# Designing a minibinder against toxin CcdB

An aspartate stands among the hydrophobic side chains of the last helix of CcdB, a bacterial toxin that poisons DNA gyrase. A 92-residue minibinder is modelled against this helix and the neighbouring strands and loops. All structures and binding outcomes here are computed, and none has been tested by experiment.

Target: MAQFSVYHNKNKATQARYPLLLNIQNDLLASMQTCVVVPLTKVDIMAHSPLSRLTPILPVQGQNYCMMTPQLAGIHKRELGAEVEVLTAYQHDIIAAVDFLLSGV

Starting binder: SLSREEIEELIEEFLKLIAKAEEKYEEEFESGDFGTPGDFDGPTRPDWILLAIIYLMYLIQELIETDDEEERERLREKIERIARMLEALLNS

Folding the sequences together gives this model.
Amino acid sequence: MAQFSVYHNKNKATQARYPLLLNIQNDLLASMQTCVVVPLTKVDIMAHSPLSRLTPILPVQGQNYCMMTPQLAGIHKRELGAEVEVLTAYQHDIIAAVDFLLSGV
Amino acid sequence: SLSREEIEELIEEFLKLIAKAEEKYEEEFESGDFGTPGDFDGPTRPDWILLAIIYLMYLIQELIETDDEEERERLREKIERIARMLEALLNS
């Protein structure tokens, strides 16, 4: 499991709203049984407002998702579904969102 | 500007803080009766601890890798802010 990997959400209570989970756990913490994830929700760019720094739009398998940074959570790794894609190319956008979240506190 | 020795001392100080925070997080998360954290209603206190650890590790790596004096000062200020947030979380 790598930092910035995207997984299917196995939780039936939330998967309709948040079909994908973005892992932001640092690789140096990979031995922990939990990881911090940010839920992704599908969006249509043509119907969506301009990109927010806090909730950037990330492409996953050719579809656009909003990174719902204020909704992040630590979860047990067993709650992760299959790996879908690795978003290392967008790490700066992802880290900027985390930075913005932490600056607001 | 920060000398190399000052950067190394800062890194050692915050790595010690990170190790302490990892122990606290593991005690609380593994021993607690936290429900399913996958309801995504917003971060809990253990989530904030873990996020702060992750971000501090990222900032320390950036501090090591940058040669720009102005960027180092910006990183130092940010690291100190996040470290004080983490210390507050650990002392509750």

Each mutant is built on the best design so far, called the reference, and compared with it. Changes are always in the binder, and CcdB residues are marked as the target's.

## Mutant 1

With F40→L, L50→M, L51→M and I54→P, the predicted interaction loses much of its strength. Loop residue F40 covers a patch around target Y18, L21, V37 and P39. Leucine leaves it, the pose shifts, and binder P37 covers only part. Both methionines keep the old contacts, but proline may distort helix 3, since it lacks a backbone NH.

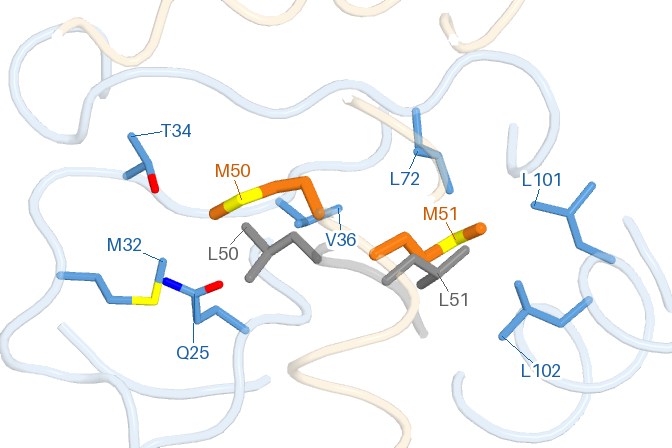
L51→M and L50→M near target M32, V36, L72 and L102, with old side chains gray, new ones orange and target residues blue. Each close-up shows one of several predicted models, with close polar atoms joined by dashes; some don't hold up in repeat predictions, and the text doesn't count them.

## Mutant 2

By the model's reckoning, G38→H, F40→H, L51→I and K78→Y make a far weaker binder. The mutant cannot be placed reliably, so its contacts are unknown. Possible costs include a more polar ring at position 40 and removal of the salt bridge from K78, in helix 4, to target D99.

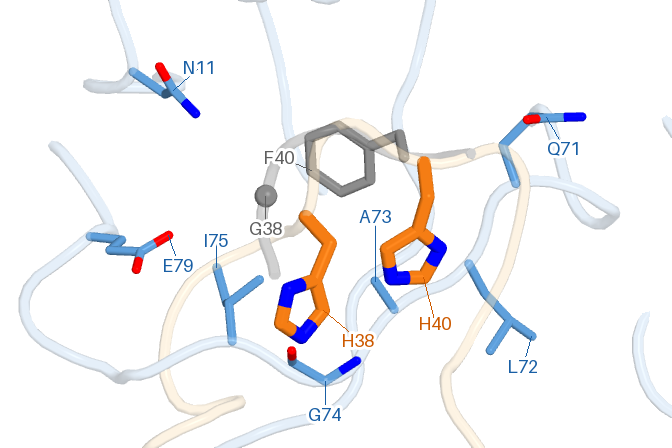
F40→H and G38→H, laid onto the reference pose, near target N11, Q71 and A73.

## Mutant 3

Judged against the reference, F29→M, D41→N, D47→R and L50→Y sharply diminish predicted binding. No dependable pose emerges. In the reference, D47 of helix 3 hydrogen-bonds to the backbone of target G74, and L50 lies against target M32 and V36. Reversed charge or added bulk could disturb this region.

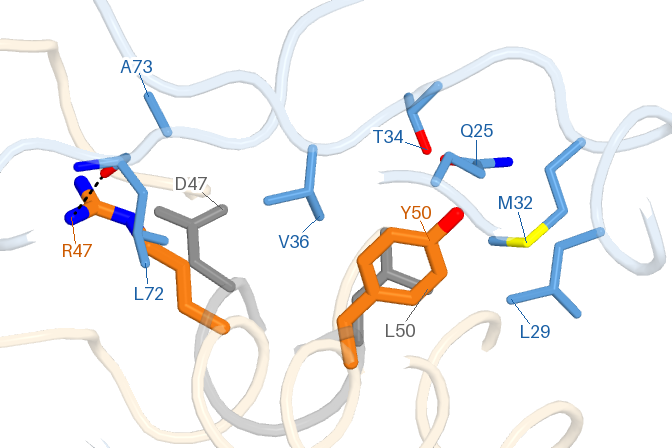
L50→Y and D47→R near target M32, V36, L72 and A73.

## Mutant 4

The computed effect of D47→S, L50→H, I54→R and Y58→G is greatly reduced target engagement. The pose is again uncertain. All the changes fall in helix 3, replacing residues that meet target A73, M32, V36 and I95. Polar groups and a flexible glycine plausibly suit this largely hydrophobic face poorly.

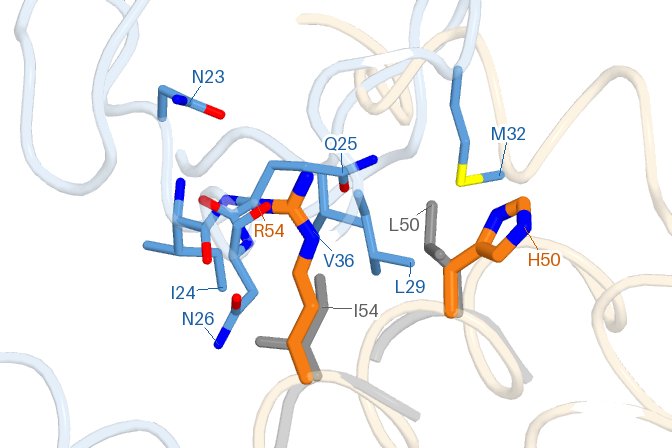
I54→R and L50→H, laid onto the reference pose, near target Q25, M32 and V36.

## Mutant 5

Predicted binding after E26→D, F40→V, Y55→R and R81→K is weaker. Valine abandons the F40 patch, which binder P37 partly takes over. R55 forms a salt bridge to target D99 but loses the tyrosine's contact with target V98, and binder Y58 leaves target I95. The new charge pair apparently cannot offset the lost packing.

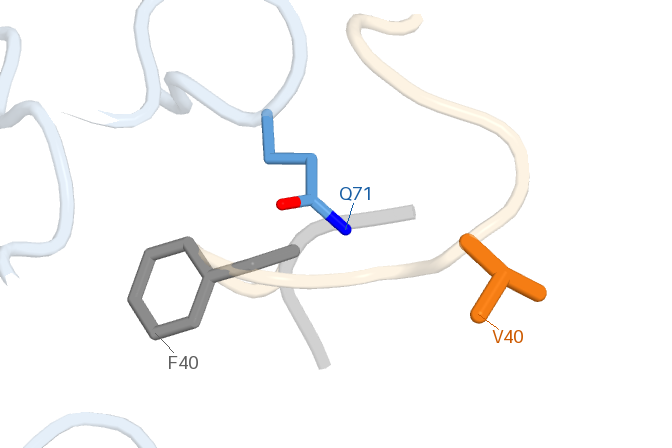
F40→V beside target Q71, with the old binder laid onto the new pose.

## Mutant 6

In terms of predicted binding, D39→A is neither a gain nor a loss. Both side chains only graze target T14 from the loop, so the charge here seems dispensable. The reference stays.

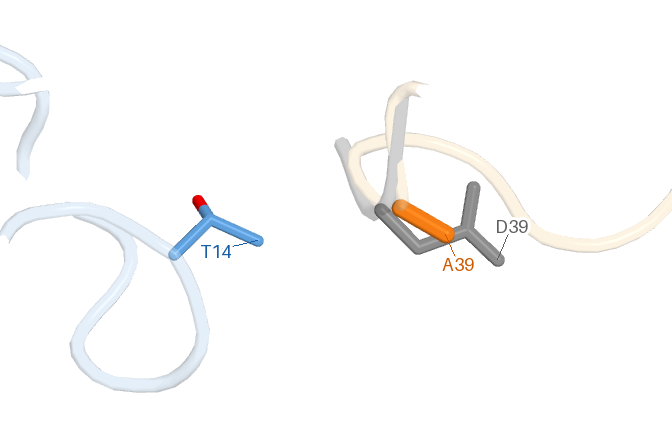
D39→A beside target T14.

## Mutant 7

The I54→T mutant roughly keeps the reference's predicted strength. Threonine gives up the isoleucine's contact with target V36 but hydrogen-bonds to target Q25. Binder Q61 also gains a bond to target N26, while binder Y25 loses one to target T34. These exchanges appear to balance, and the change is not kept.

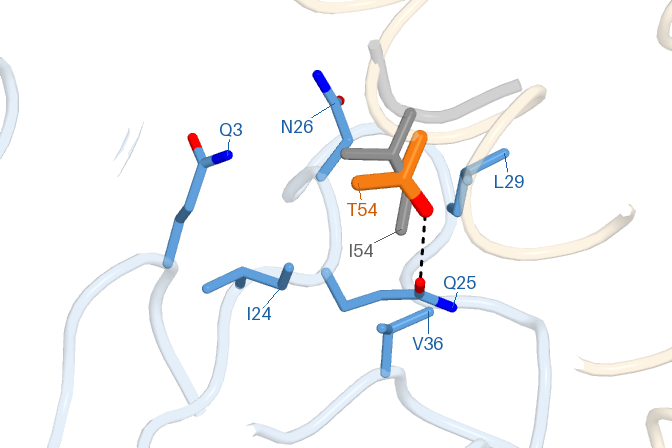
I54→T among target Q25, N26 and V36.

## Mutant 8

The model rates E22→V, F29→N, D47→K and I53→K a much weaker binder. K47 touches target L72 but lacks the aspartate's bond to target G74, N29 leaves target T34, and the pose shifts. K53 gains a hydrogen bond to target Q25, apparently too little to compensate.

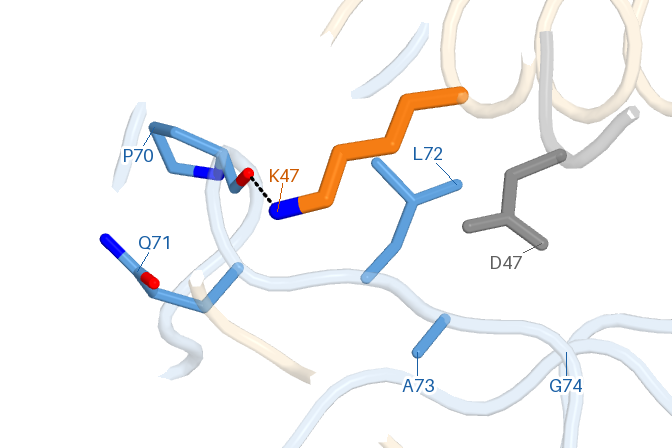
D47→K near target L72, A73 and G74.

## Mutant 9

Against the reference, G38→I, D39→A, P43→M and M57→A confer improved predicted binding. In the loop, M43 extends beyond the proline's partner, target L72, to target P70 and L101, while I38 trades a backbone bond to target N11 for contact with target E79. A57 releases target L28 and L29. The backbones of binder S31 and G32 gain bonds to target H76 and T34.

Deeper hydrophobic contact may help, although only D39→A has been tested alone, with no clear effect. This mutant becomes the reference.

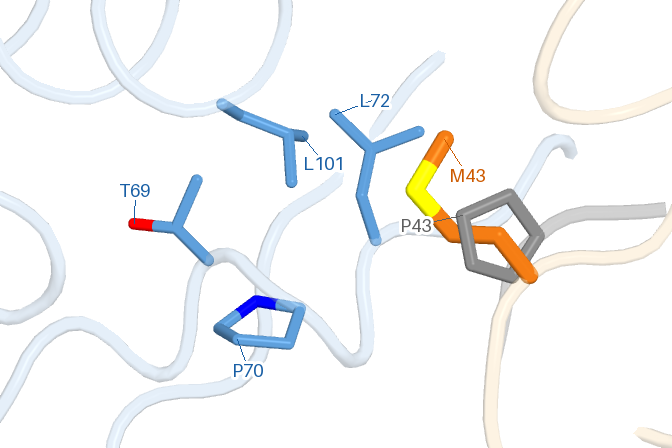
P43→M among target P70, L72 and L101.

## Mutant 10

With I18→H, I53→R, Y55→A and I82→H, modelled engagement falls steeply. Y55 lies across target I95, V98 and L102 and hydrogen-bonds to target D99, whereas alanine merely brushes L102. H82 supplies another bond to D99, but probably cannot replace the ring's coverage. The binder's S31 and G32 backbone bonds also disappear.

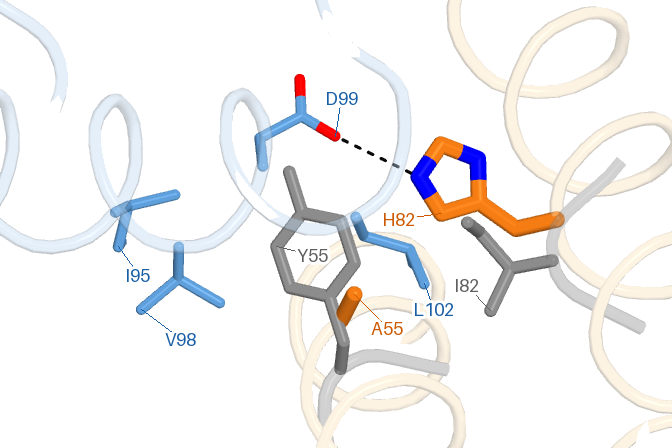
Y55→A and I82→H near target I95, V98, D99 and L102.

## Mutant 11

Computed binding after I38→H, A39→T, Y55→H and Y58→Q is about the same. H55 retains target V98, L102 and the bond to D99, suggesting that a smaller ring with a hydrogen-bond donor can serve. Q58 adds bonds to target Q3 and N26, and the H38 backbone bonds to target N11, perhaps offsetting the lost S31 and G32 bonds. The reference is unchanged.

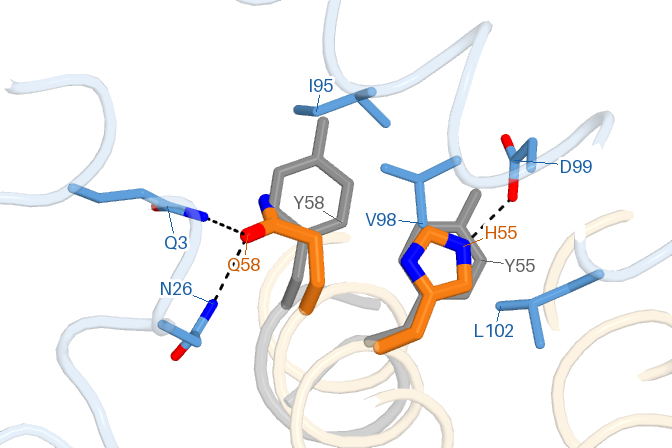
Y55→H and Y58→Q near target Q3, N26, V98 and D99.

## Mutant 12

For predicted binding, M43→L, W48→R, Q61→I and K78→H are a large step backward. The model finds no trustworthy placement. W48 normally rests against target L101, L102 and V105, a hydrophobic surface likely to disfavor arginine. Histidine, mostly uncharged, is also a poor substitute in the salt bridge to target D99.

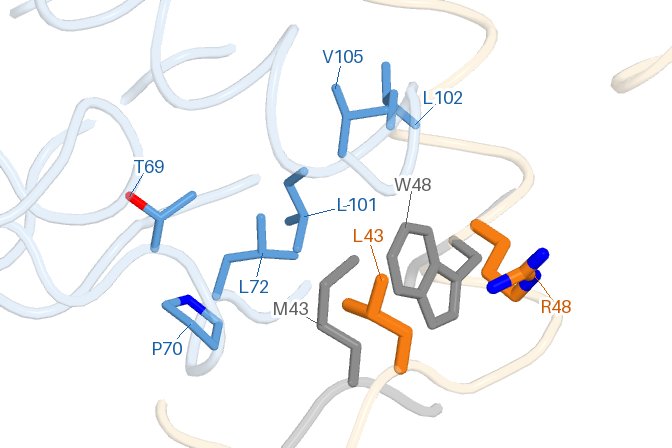
M43→L and W48→R near target L72, L101, L102 and V105.

## Mutant 13

The interaction modelled for A39→Q, F40→L, D41→N and G42→D is far weaker. The pose is unresolved, so contacts cannot explain the result. Of these consecutive loop residues, only F40 makes substantial contact in the reference. Replacing G42 might also restrict the loop's shape.

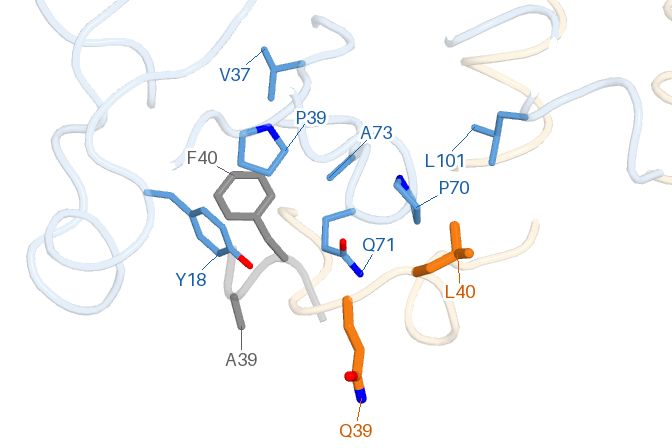
F40→L and A39→Q, laid onto the reference pose, near target Y18, V37 and P39.

## Mutant 14

By the model's estimate, Y25→F, F34→P, I38→G and M85→K give a weaker binder. F25 gains target M32 and T34, but P34 leaves T34 and G38 only skims the surface. K85, in helix 4, bonds to the backbone of target L102 while losing target V105. Reduced hydrophobic contact at these positions may contribute, as may the lost S31 and G32 bonds.

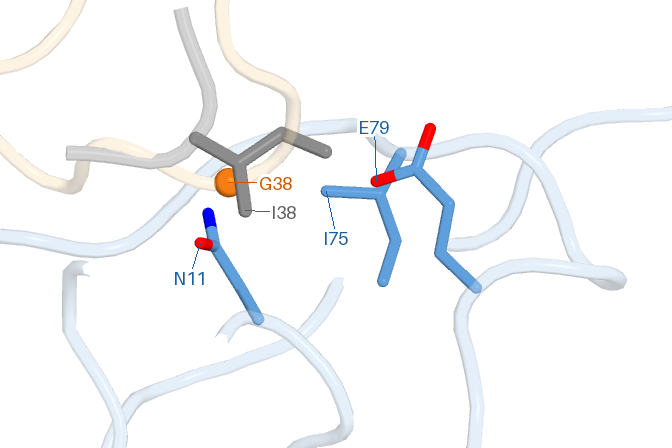
I38→G near target N11, I75 and E79.

## Mutant 15

Relative to the reference, F29→V, I38→F, D41→E and Y58→I greatly diminish predicted binding. V29 no longer reaches target M32, and I58 exchanges target I95 for N26. F38 moves to target G74 and I75, while E41 stays peripheral. The S31 and G32 bonds vanish here too, but a neutral mutant also lacks them, so they are unlikely to explain everything.

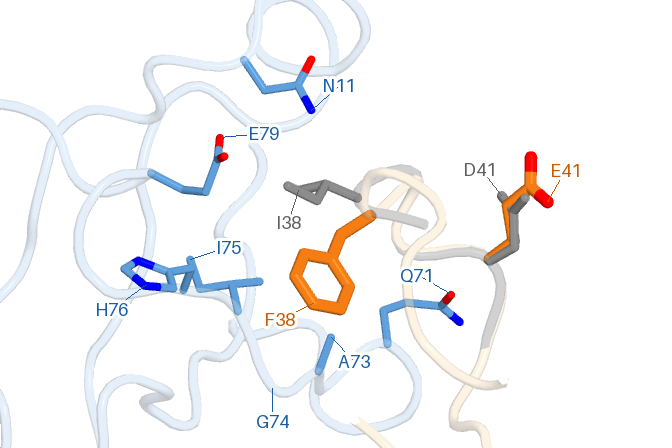
I38→F and D41→E near target Q71, G74 and I75.

## Mutant 16

The predicted effect of P37→K, F40→G, I54→A and M85→Y is improved target engagement. Glycine vacates the F40 patch, but binder I38 now occupies target L21 and P39, and binder T36 bonds to the backbone of target G74. K37 hardly engages, A54 retains target Q25, and Y85 contacts target L102.

Glycine may let the loop rearrange in a way that leucine and valine do not, though no change is isolated. This mutant becomes the reference.

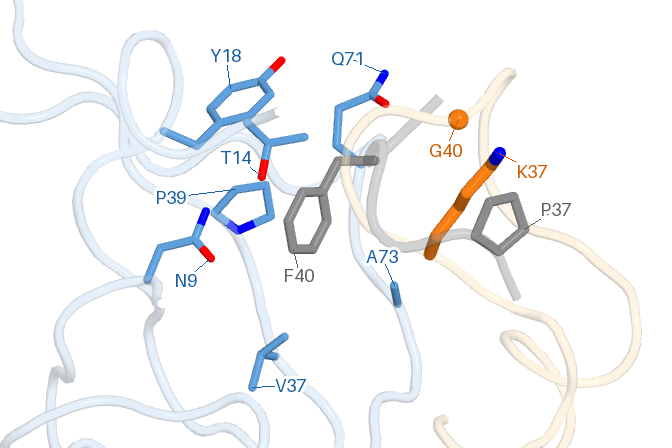
F40→G and P37→K near target Y18, V37, P39 and A73.

## Mutant 17

Modelled binding after Y55→W is stronger. Tryptophan preserves the contacts with target I95, V98 and L102 and the hydrogen bond to D99, and also reaches target I24. Binder W48 regains target V105, though a few contacts elsewhere lapse. The larger ring probably fills the site better while still offering a donor, and the change is carried forward.

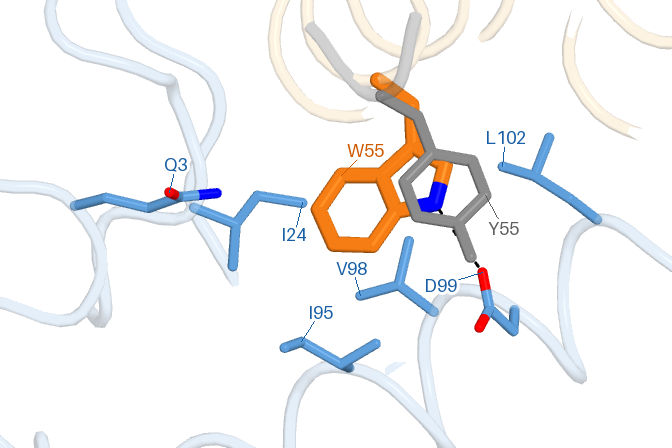
Y55→W among target I24, I95, V98, D99 and L102.

## Mutant 18

In predicted binding, Y85→R is a step backward. The tyrosine now rests against target V105, which arginine scarcely reaches, and binder R81 loses its bond to the backbone of target L102. As with lysine earlier, a charged side chain seems less suited here than a hydrophobic one.

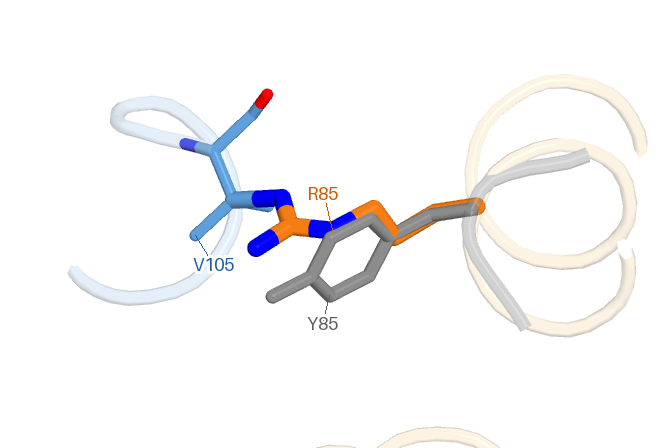
Y85→R beside target V105.

## The final design

Mutant 17 is the best overall, with a confidently modelled interface and far better predicted binding than the start. It carries P37→K, G38→I, D39→A, F40→G, P43→M, I54→A, Y55→W, M57→A and M85→Y.

Final binder: SLSREEIEELIEEFLKLIAKAEEKYEEEFESGDFGTKIAGDGMTRPDWILLAIAWLAYLIQELIETDDEEERERLREKIERIARYLEALLNS

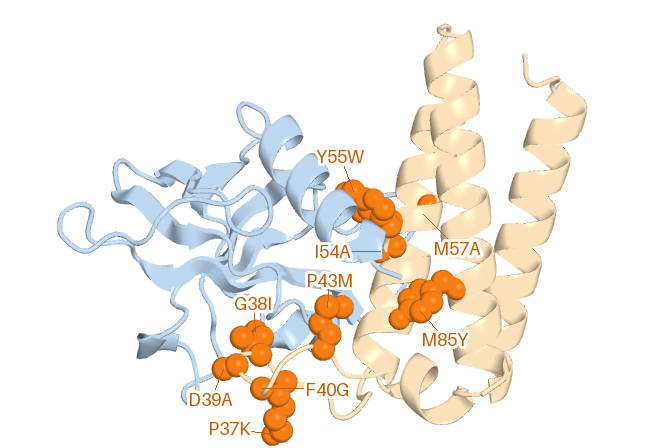
The final complex, with the target pale blue, the binder pale orange and side chains that differ from the start as orange spheres.

## What the predictions favor

The predictions favor hydrophobic cover of the target's last helix and nearby L72, supplied by binder M43, W48, L51, W55, Y58 and Y85. Position 55 does best with a large ring that also donates a hydrogen bond to target D99, while binder K78 provides that aspartate's salt bridge.

The patch around target Y18, L21 and P39 favors a hydrophobic loop residue, either F40 or I38 alongside G40. Binder D47 and T36 bond to the backbone of target G74. Small residues are tolerated at binder positions 39, 54 and 57.

Avoid arginine at binder position 85. With less certainty, because they come in combined changes, avoid replacing D47, putting a charge at 48, losing the ring at 55, using leucine or valine at 40, or placing proline or glycine within helix 3.